# Mutating a minibinder against a bacterial ferredoxin

The target is a bacterial ferredoxin: MTRDIAGLTVEIDRTLCIGSGSCVGLAGEIFEIDEQNLVRFQEDPPDIDPERLKEACAVCPVDALRVYDDDEQVVP

The starting minibinder is: SSALEDEVVRELRRARTKEERRAAVRRIMRRLRREGFSDQEIRRLIARAVVRAGYVPEGFEDVLKGRVRMSAAGARKFKEFWRGVRANQ

Structures and outcomes here are computed, not measured: each effect comes from comparing predicted interfaces.

## R22→L and F60→I

The baseline, meaning the best design so far, is initially the starting sequence. How does it fare with leucine at 22 in helix 2 and isoleucine at 60 in helix 4?

Prediction: The mutant ranks far worse, with no reliable placement on the target. Binder R22 forms a salt bridge with target D13, hydrogen-bonds to the D63 backbone and lies against L16 and R66. Leucine cannot supply those polar links. Binder F60 also gives up the ring that covers target P61, so either mutation could be responsible.

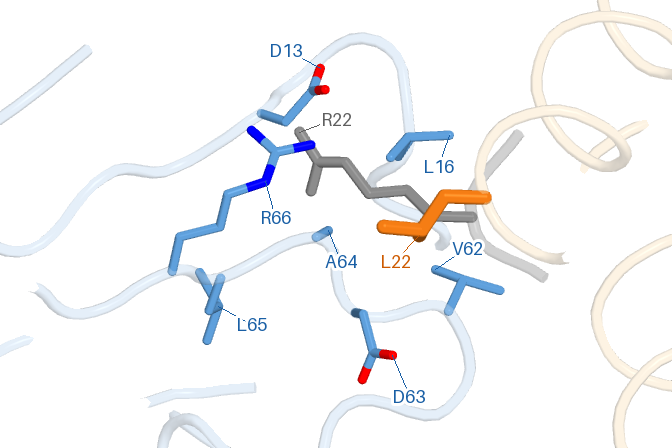
R22→L near target D13, L16, D63 and R66, with the old side chain gray, the new one orange and target residues blue. The close-ups each come from a single predicted structure, whose polar contacts are dashed; a bond that most other predictions lack is treated as absent in the text.

## E19→D

What happens when this acidic side chain in helix 2 is shortened?

Prediction: The ranking is essentially unchanged, and E19 stays. Aspartate preserves the salt bridge to target R66 but loses the hydrogen bond to target Q73, which therefore seems dispensable.

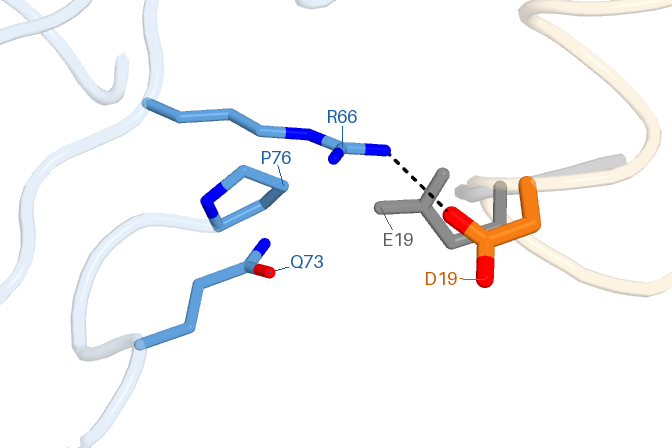
E19→D beside target R66, Q73 and P76.

## K18→Y and R22→D

How does helix 2 respond when two basic residues become an aromatic and an acid?

Prediction: The mutant scores far below the baseline, and its position is uncertain. Binder K18 normally lies against target D63 and P76, while R22 pairs with target D13. Aspartate at 22 would face acidic neighbors, so repulsion is plausible, though the tyrosine may contribute.

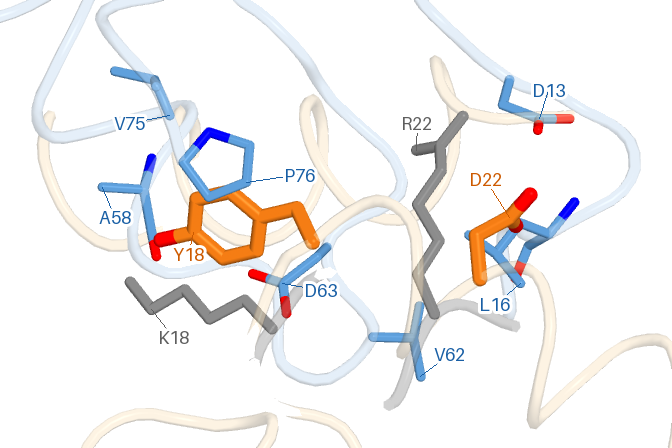
R22→D and K18→Y overlaid on the baseline pose, near target D13, L16, D63 and P76.

## R22→K and M29→A

Can lysine stand in for arginine while a methionine on the same helix is trimmed?

Prediction: The modelled interface deteriorates. K22 touches target L16 and D63 and remains near the like-charged R66, but loses the D13 salt bridge and the backbone hydrogen bond. A29 gives up methionine's contact with target L16, and binder I46 parts from target I18. Positive charge alone may not suffice at 22, but the lost hydrophobic packing could matter as much.

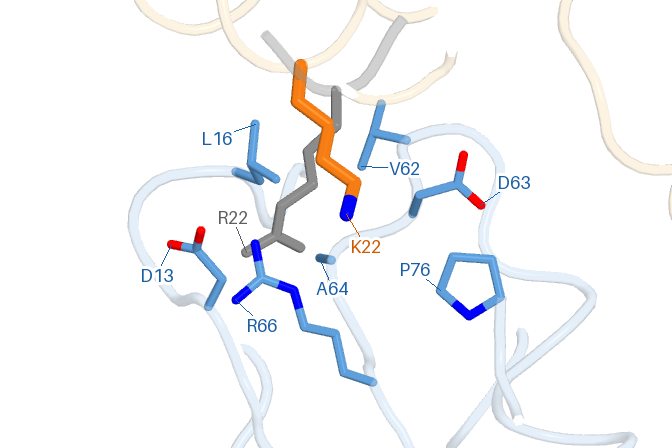
R22→K among target D13, L16, D63 and R66.

## R69→Q and F81→Y

What follows from neutralizing a loop arginine and adding a hydroxyl in helix 5?

Prediction: This pair ranks much lower and yields no dependable complex. Binder R69 only grazes target G25 and L26, whereas F81 rests on the target loop of I18, G19 and S20. A hydroxyl might crowd that close fit, although its effect cannot be separated from the glutamine's.

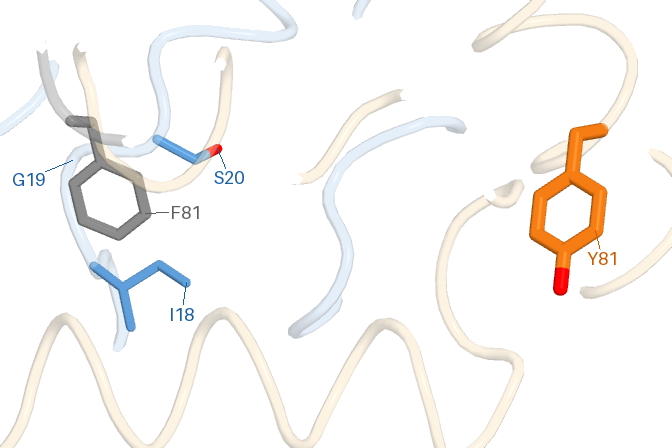
F81→Y overlaid on the baseline pose, by target I18, G19 and S20.

## R43→Y

Can an aromatic ring take over from arginine in helix 3?

Prediction: The mutant scores level with the baseline, which keeps R43. Tyrosine maintains the contacts with target I18 and L38 but drops the hydrogen bond to the Q36 backbone. Covering those hydrophobic residues appears to count for more here than carrying a charge.

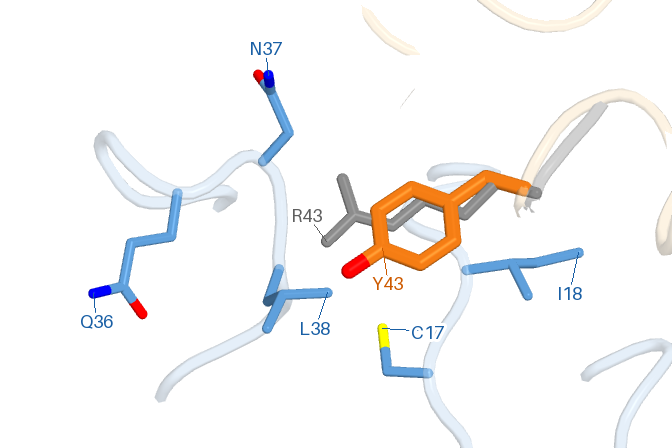
R43→Y near target I18, Q36 and L38.

## K18→G and F81→V

What if smaller residues go into both helix 2 and helix 5?

Prediction: The pair is predicted to impair binding severely, leaving the pose unresolved. Glycine removes the side chain that meets target D63 and P76, and it tends to destabilize helices. Valine probably cannot span target I18, G19 and S20 as phenylalanine does. Both could be costly.

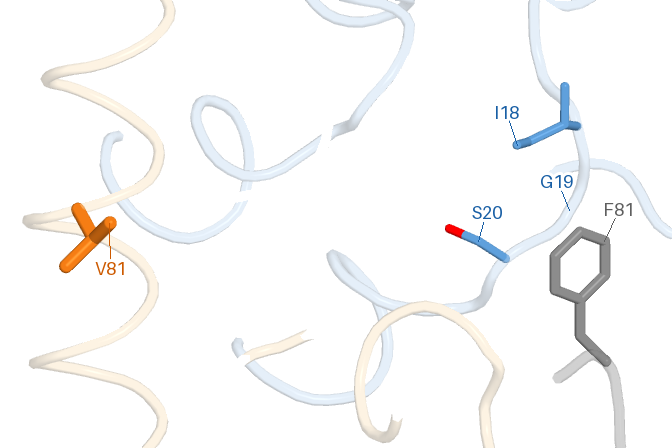
F81→V overlaid on the baseline pose, next to target I18, G19 and S20.

## R43→Y and F81→S

How does tyrosine at 43 do alongside serine at 81?

Prediction: The mutant ranks far worse, with no trustworthy arrangement of the chains. Both original residues contact target I18. Since R43→Y alone makes little difference, F81→S is the likely cause: a small polar side chain would leave much of the target's I18 to S20 stretch uncovered.

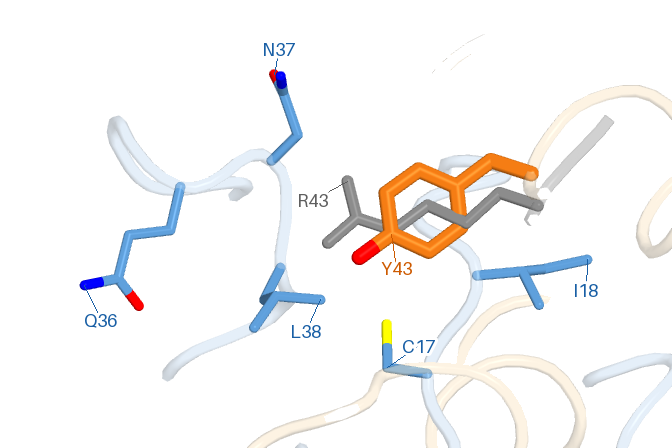
R43→Y overlaid on the baseline pose, near target I18, Q36 and L38.

## R69→P

What does proline do at a loop position that only brushes the target?

Prediction: It scores below the baseline. P69 has no lasting target contact, and the binder shifts. Binder V68 leaves target L26, P57 leaves target V59, and R43 loses its hydrogen bond to target Q36. New contacts, including a salt bridge from binder K79 to target E55, evidently do not compensate. Proline's restricted backbone may reshape the loop.

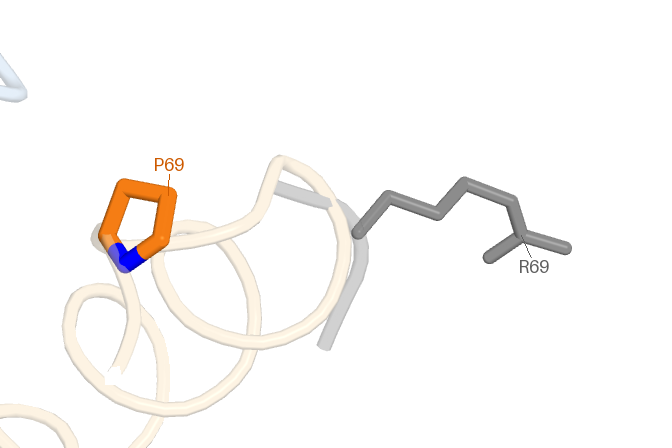
R69→P, with the old binder overlaid on the new pose and no target residue close enough to draw.

## R43→V and Y55→L

How do aliphatic residues serve at 43 in helix 3 and at 55 in a loop?

Prediction: The mutant ranks far lower and cannot be placed with confidence. Valine may be too short to cover target I18 and L38, which arginine and tyrosine both reach. Binder Y55 makes only glancing contact with target P61, but leucine there could have an indirect effect.

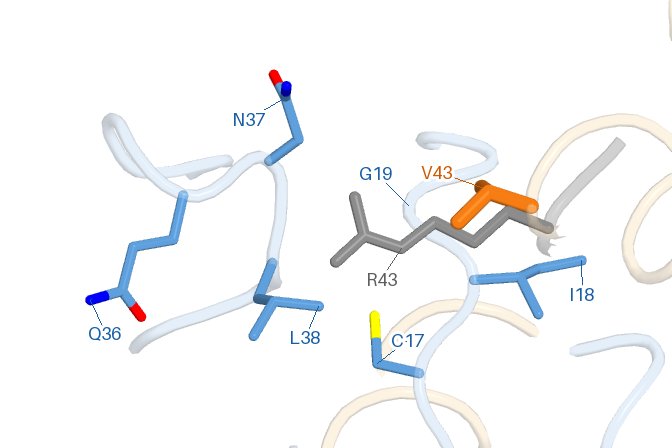
R43→V overlaid on the baseline pose, by target I18, Q36 and L38.

## K18→R and S71→E

What comes of a longer basic side chain in helix 2 and an acid in the loop before helix 5?

Prediction: The modelled interface improves, and both mutations enter the baseline. R18 retains the contacts with target D63 and P76, adding a salt bridge to D63 and a hydrogen bond to the A58 backbone. E71 keeps the backbone hydrogen bond to target G25 and pairs with target R52, despite the nearby negative charge of target E29. Either new charge pairing might explain the gain.

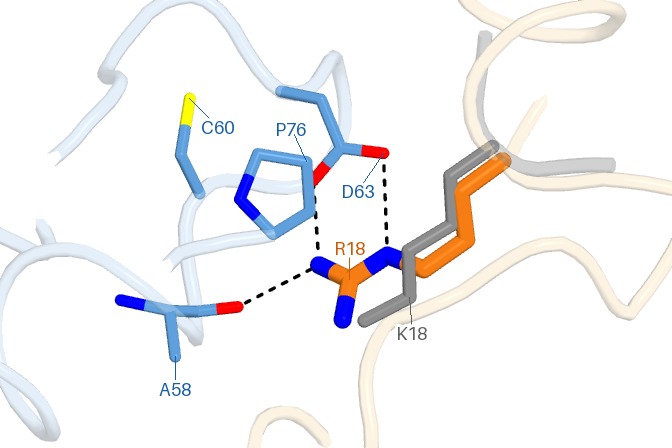
K18→R among target A58, C60, D63 and P76.

## A73→K

Does an added positive charge in helix 5 make a difference against this acidic target?

Prediction: The ranking barely moves, so A73 remains. Neither residue makes a persistent target contact, and a charge without a partner seems to offer little.

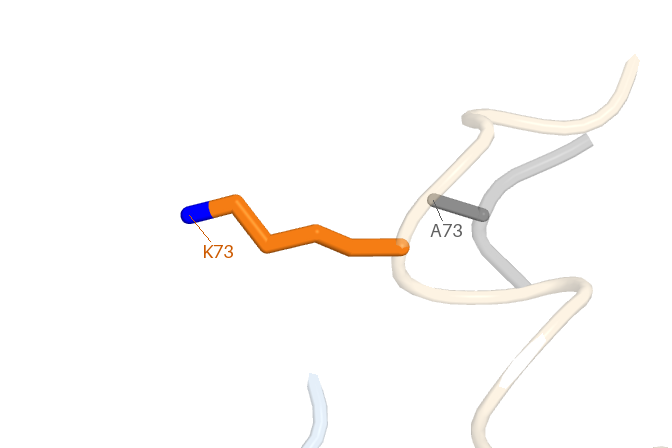
A73→K, with no target residue close enough to draw.

## Y55→V

What happens when this loop tyrosine alone becomes valine?

Prediction: The mutation is predicted to improve binding and is carried forward. Neither side chain steadily touches the target, and binder V63 loses its contact with target V59, so the contacts do not explain the gain.

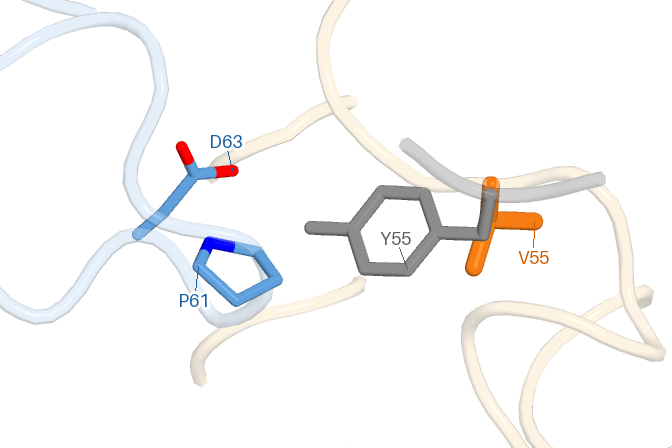
Y55→V near target P61 and D63.

## G59→H

What does a side chain add at this glycine in helix 4?

Prediction: The mutant ranks about even with the baseline, and G59 is retained. Glycine just skims target V59, while histidine lies against target V59 and E55 and hydrogen-bonds to E55. Extra contacts do not necessarily lift a design's rank.

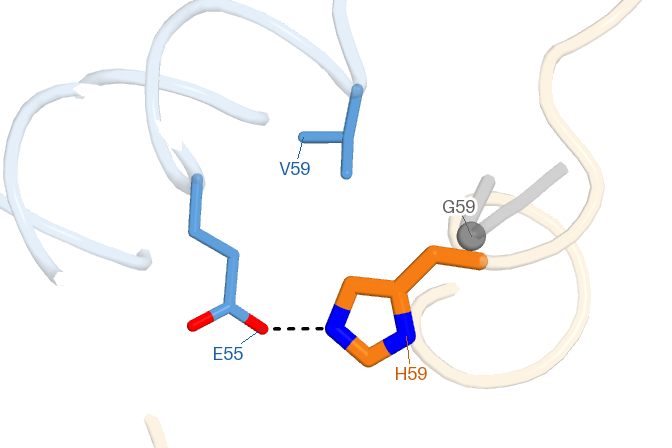
G59→H beside target E55 and V59.

## I46→N and E71→L

How does the binder take a polar residue in helix 3 together with a hydrophobic one in the loop?

Prediction: It scores far below the baseline, with no well-defined pose. Asparagine is a poor chemical match for target I18, which binder I46 contacts. E71 bonds to target G25 through its backbone, something leucine could in principle preserve while removing the charge near target E29. That makes I46→N the likelier culprit, though it is not tested alone.

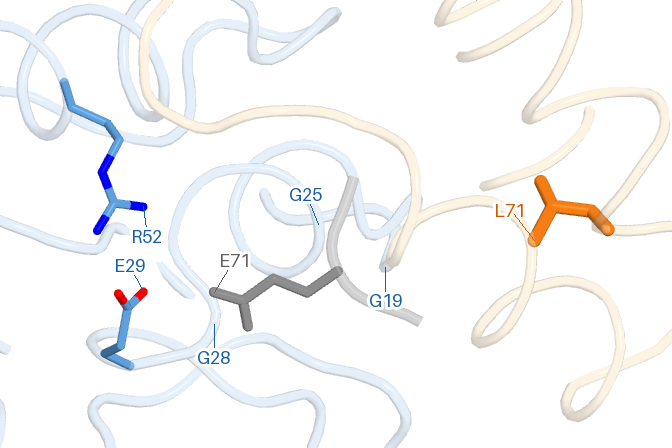
E71→L overlaid on the baseline pose, near target G25, E29 and R52.

## R22→D and F81→N

What is the effect of aspartate in helix 2 combined with asparagine in helix 5?

Prediction: The ranking falls steeply, and the binder's placement is unreliable. Aspartate would put a negative charge by target D13 and D63, where arginine makes polar links. Asparagine removes the ring lying across target I18, G19 and S20. With two separate patches altered, the loss cannot be assigned to one.

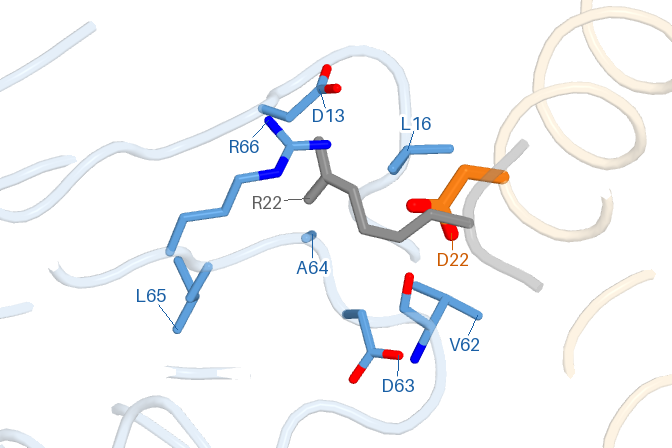
R22→D among target D13, L16, D63 and R66.

## R18→H and R22→M

Can histidine and methionine replace these arginines in helix 2?

Prediction: The mutant ranks much worse, and no convincing complex emerges. In the baseline, R18 forms a salt bridge with target D63 and R22 with target D13. Methionine might still reach target L16, but it is uncharged, as histidine mostly is. This acidic patch probably needs positive partners.

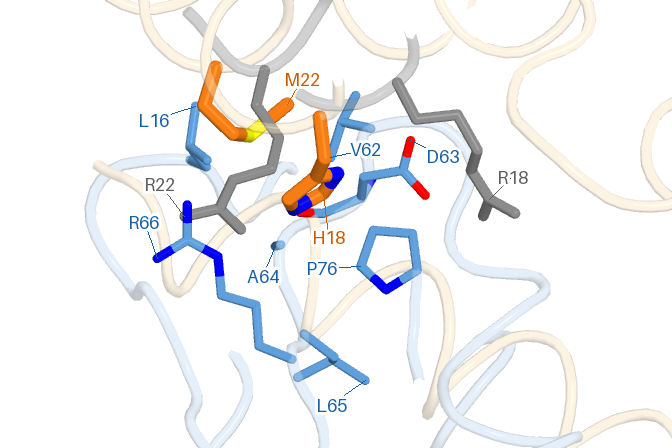
R22→M and R18→H overlaid on the baseline pose, near target L16, D63, R66 and P76.

## E61→R and K77→I

What results from a charge reversal in helix 4 and an isoleucine in helix 5?

Prediction: The mutant ranks higher and becomes the baseline. K77 only brushes target S20 in the preceding design, whereas I77 settles against target I33, a good hydrophobic match. Binder F60 and V63 gain contact with target V59, and M70 with target L26. Position 61 has no stable target contact before or after, but arginine could help through long-range attraction to the acidic target, so the credit stays with the pair.

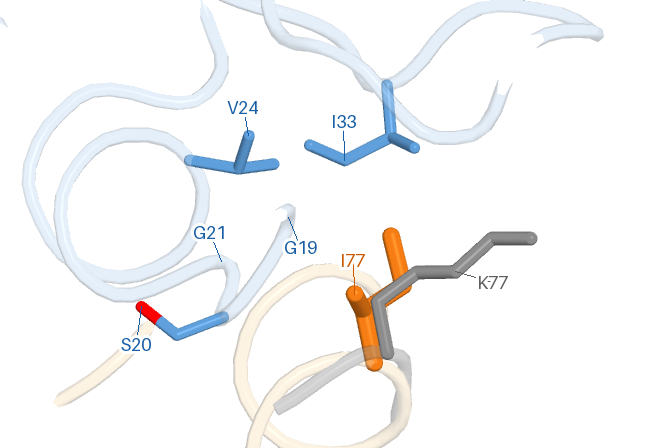
K77→I near target S20, V24 and I33.

## R18→K

What happens if position 18 returns to lysine?

Prediction: The two designs score about the same, and R18 stays. Both residues form a salt bridge with target D63 and touch P76, so either seems adequate here. This hints that S71→E contributed to the earlier joint gain, although the background has since changed and the bridge to target R52 has not persisted.

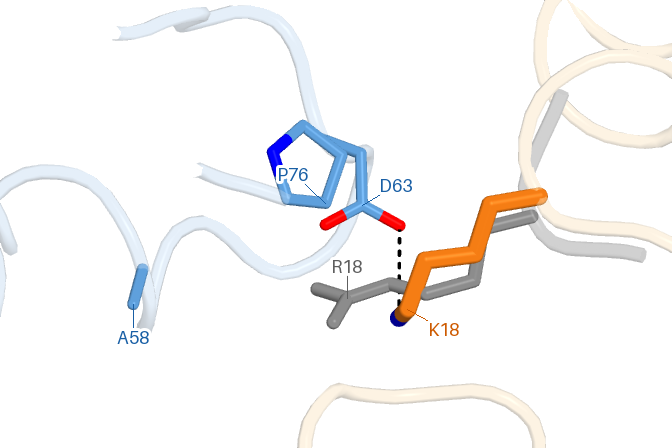
R18→K beside target A58, D63 and P76.

## The resulting design and the target's preferences

The best design overall carries K18→R, Y55→V, E61→R, S71→E and K77→I. It ranks far better than the start, and its interface is predicted with confidence.

Its sequence is: SSALEDEVVRELRRARTREERRAAVRRIMRRLRREGFSDQEIRRLIARAVVRAGVVPEGFRDVLKGRVRMEAAGARIFKEFWRGVRANQ

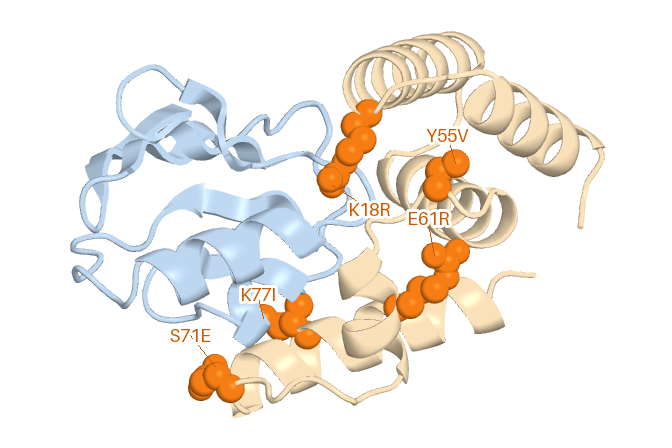
The whole final complex, with the target pale blue, the binder pale orange and side chains that differ from the start as orange spheres.

The predictions favor a basic helix 2 facing target D13 and D63: arginine at binder position 22, supported by R26, and arginine or lysine at 18. Either acid at 19 pairs with target R66, while binder V25 and M29 cover target L16.

Around target I18, they favor phenylalanine at 81, isoleucine at 46 and a large side chain, arginine or tyrosine, at 43. Every mutant that replaces R22 or F81 ranks lower, although each also carries another mutation.

Mostly hydrophobic contacts complete the modelled interface. Binder V56, P57, F60 and V63 cover the target's V59 to P61 stretch, and binder V68 and M70 meet target L26. In helix 5, I77 meets target I33, while F78 and W82 lie on target S22 and S20. The backbone at binder position 71 bonds to target G25. Away from direct contact, valine is preferred to tyrosine at 55, for reasons that remain unclear.

The predictions argue against neutral or acidic residues at 22, small or polar replacements around target I18, and proline at 69. Adding a side chain at 59 or a charge at 73 brings no clear predicted benefit.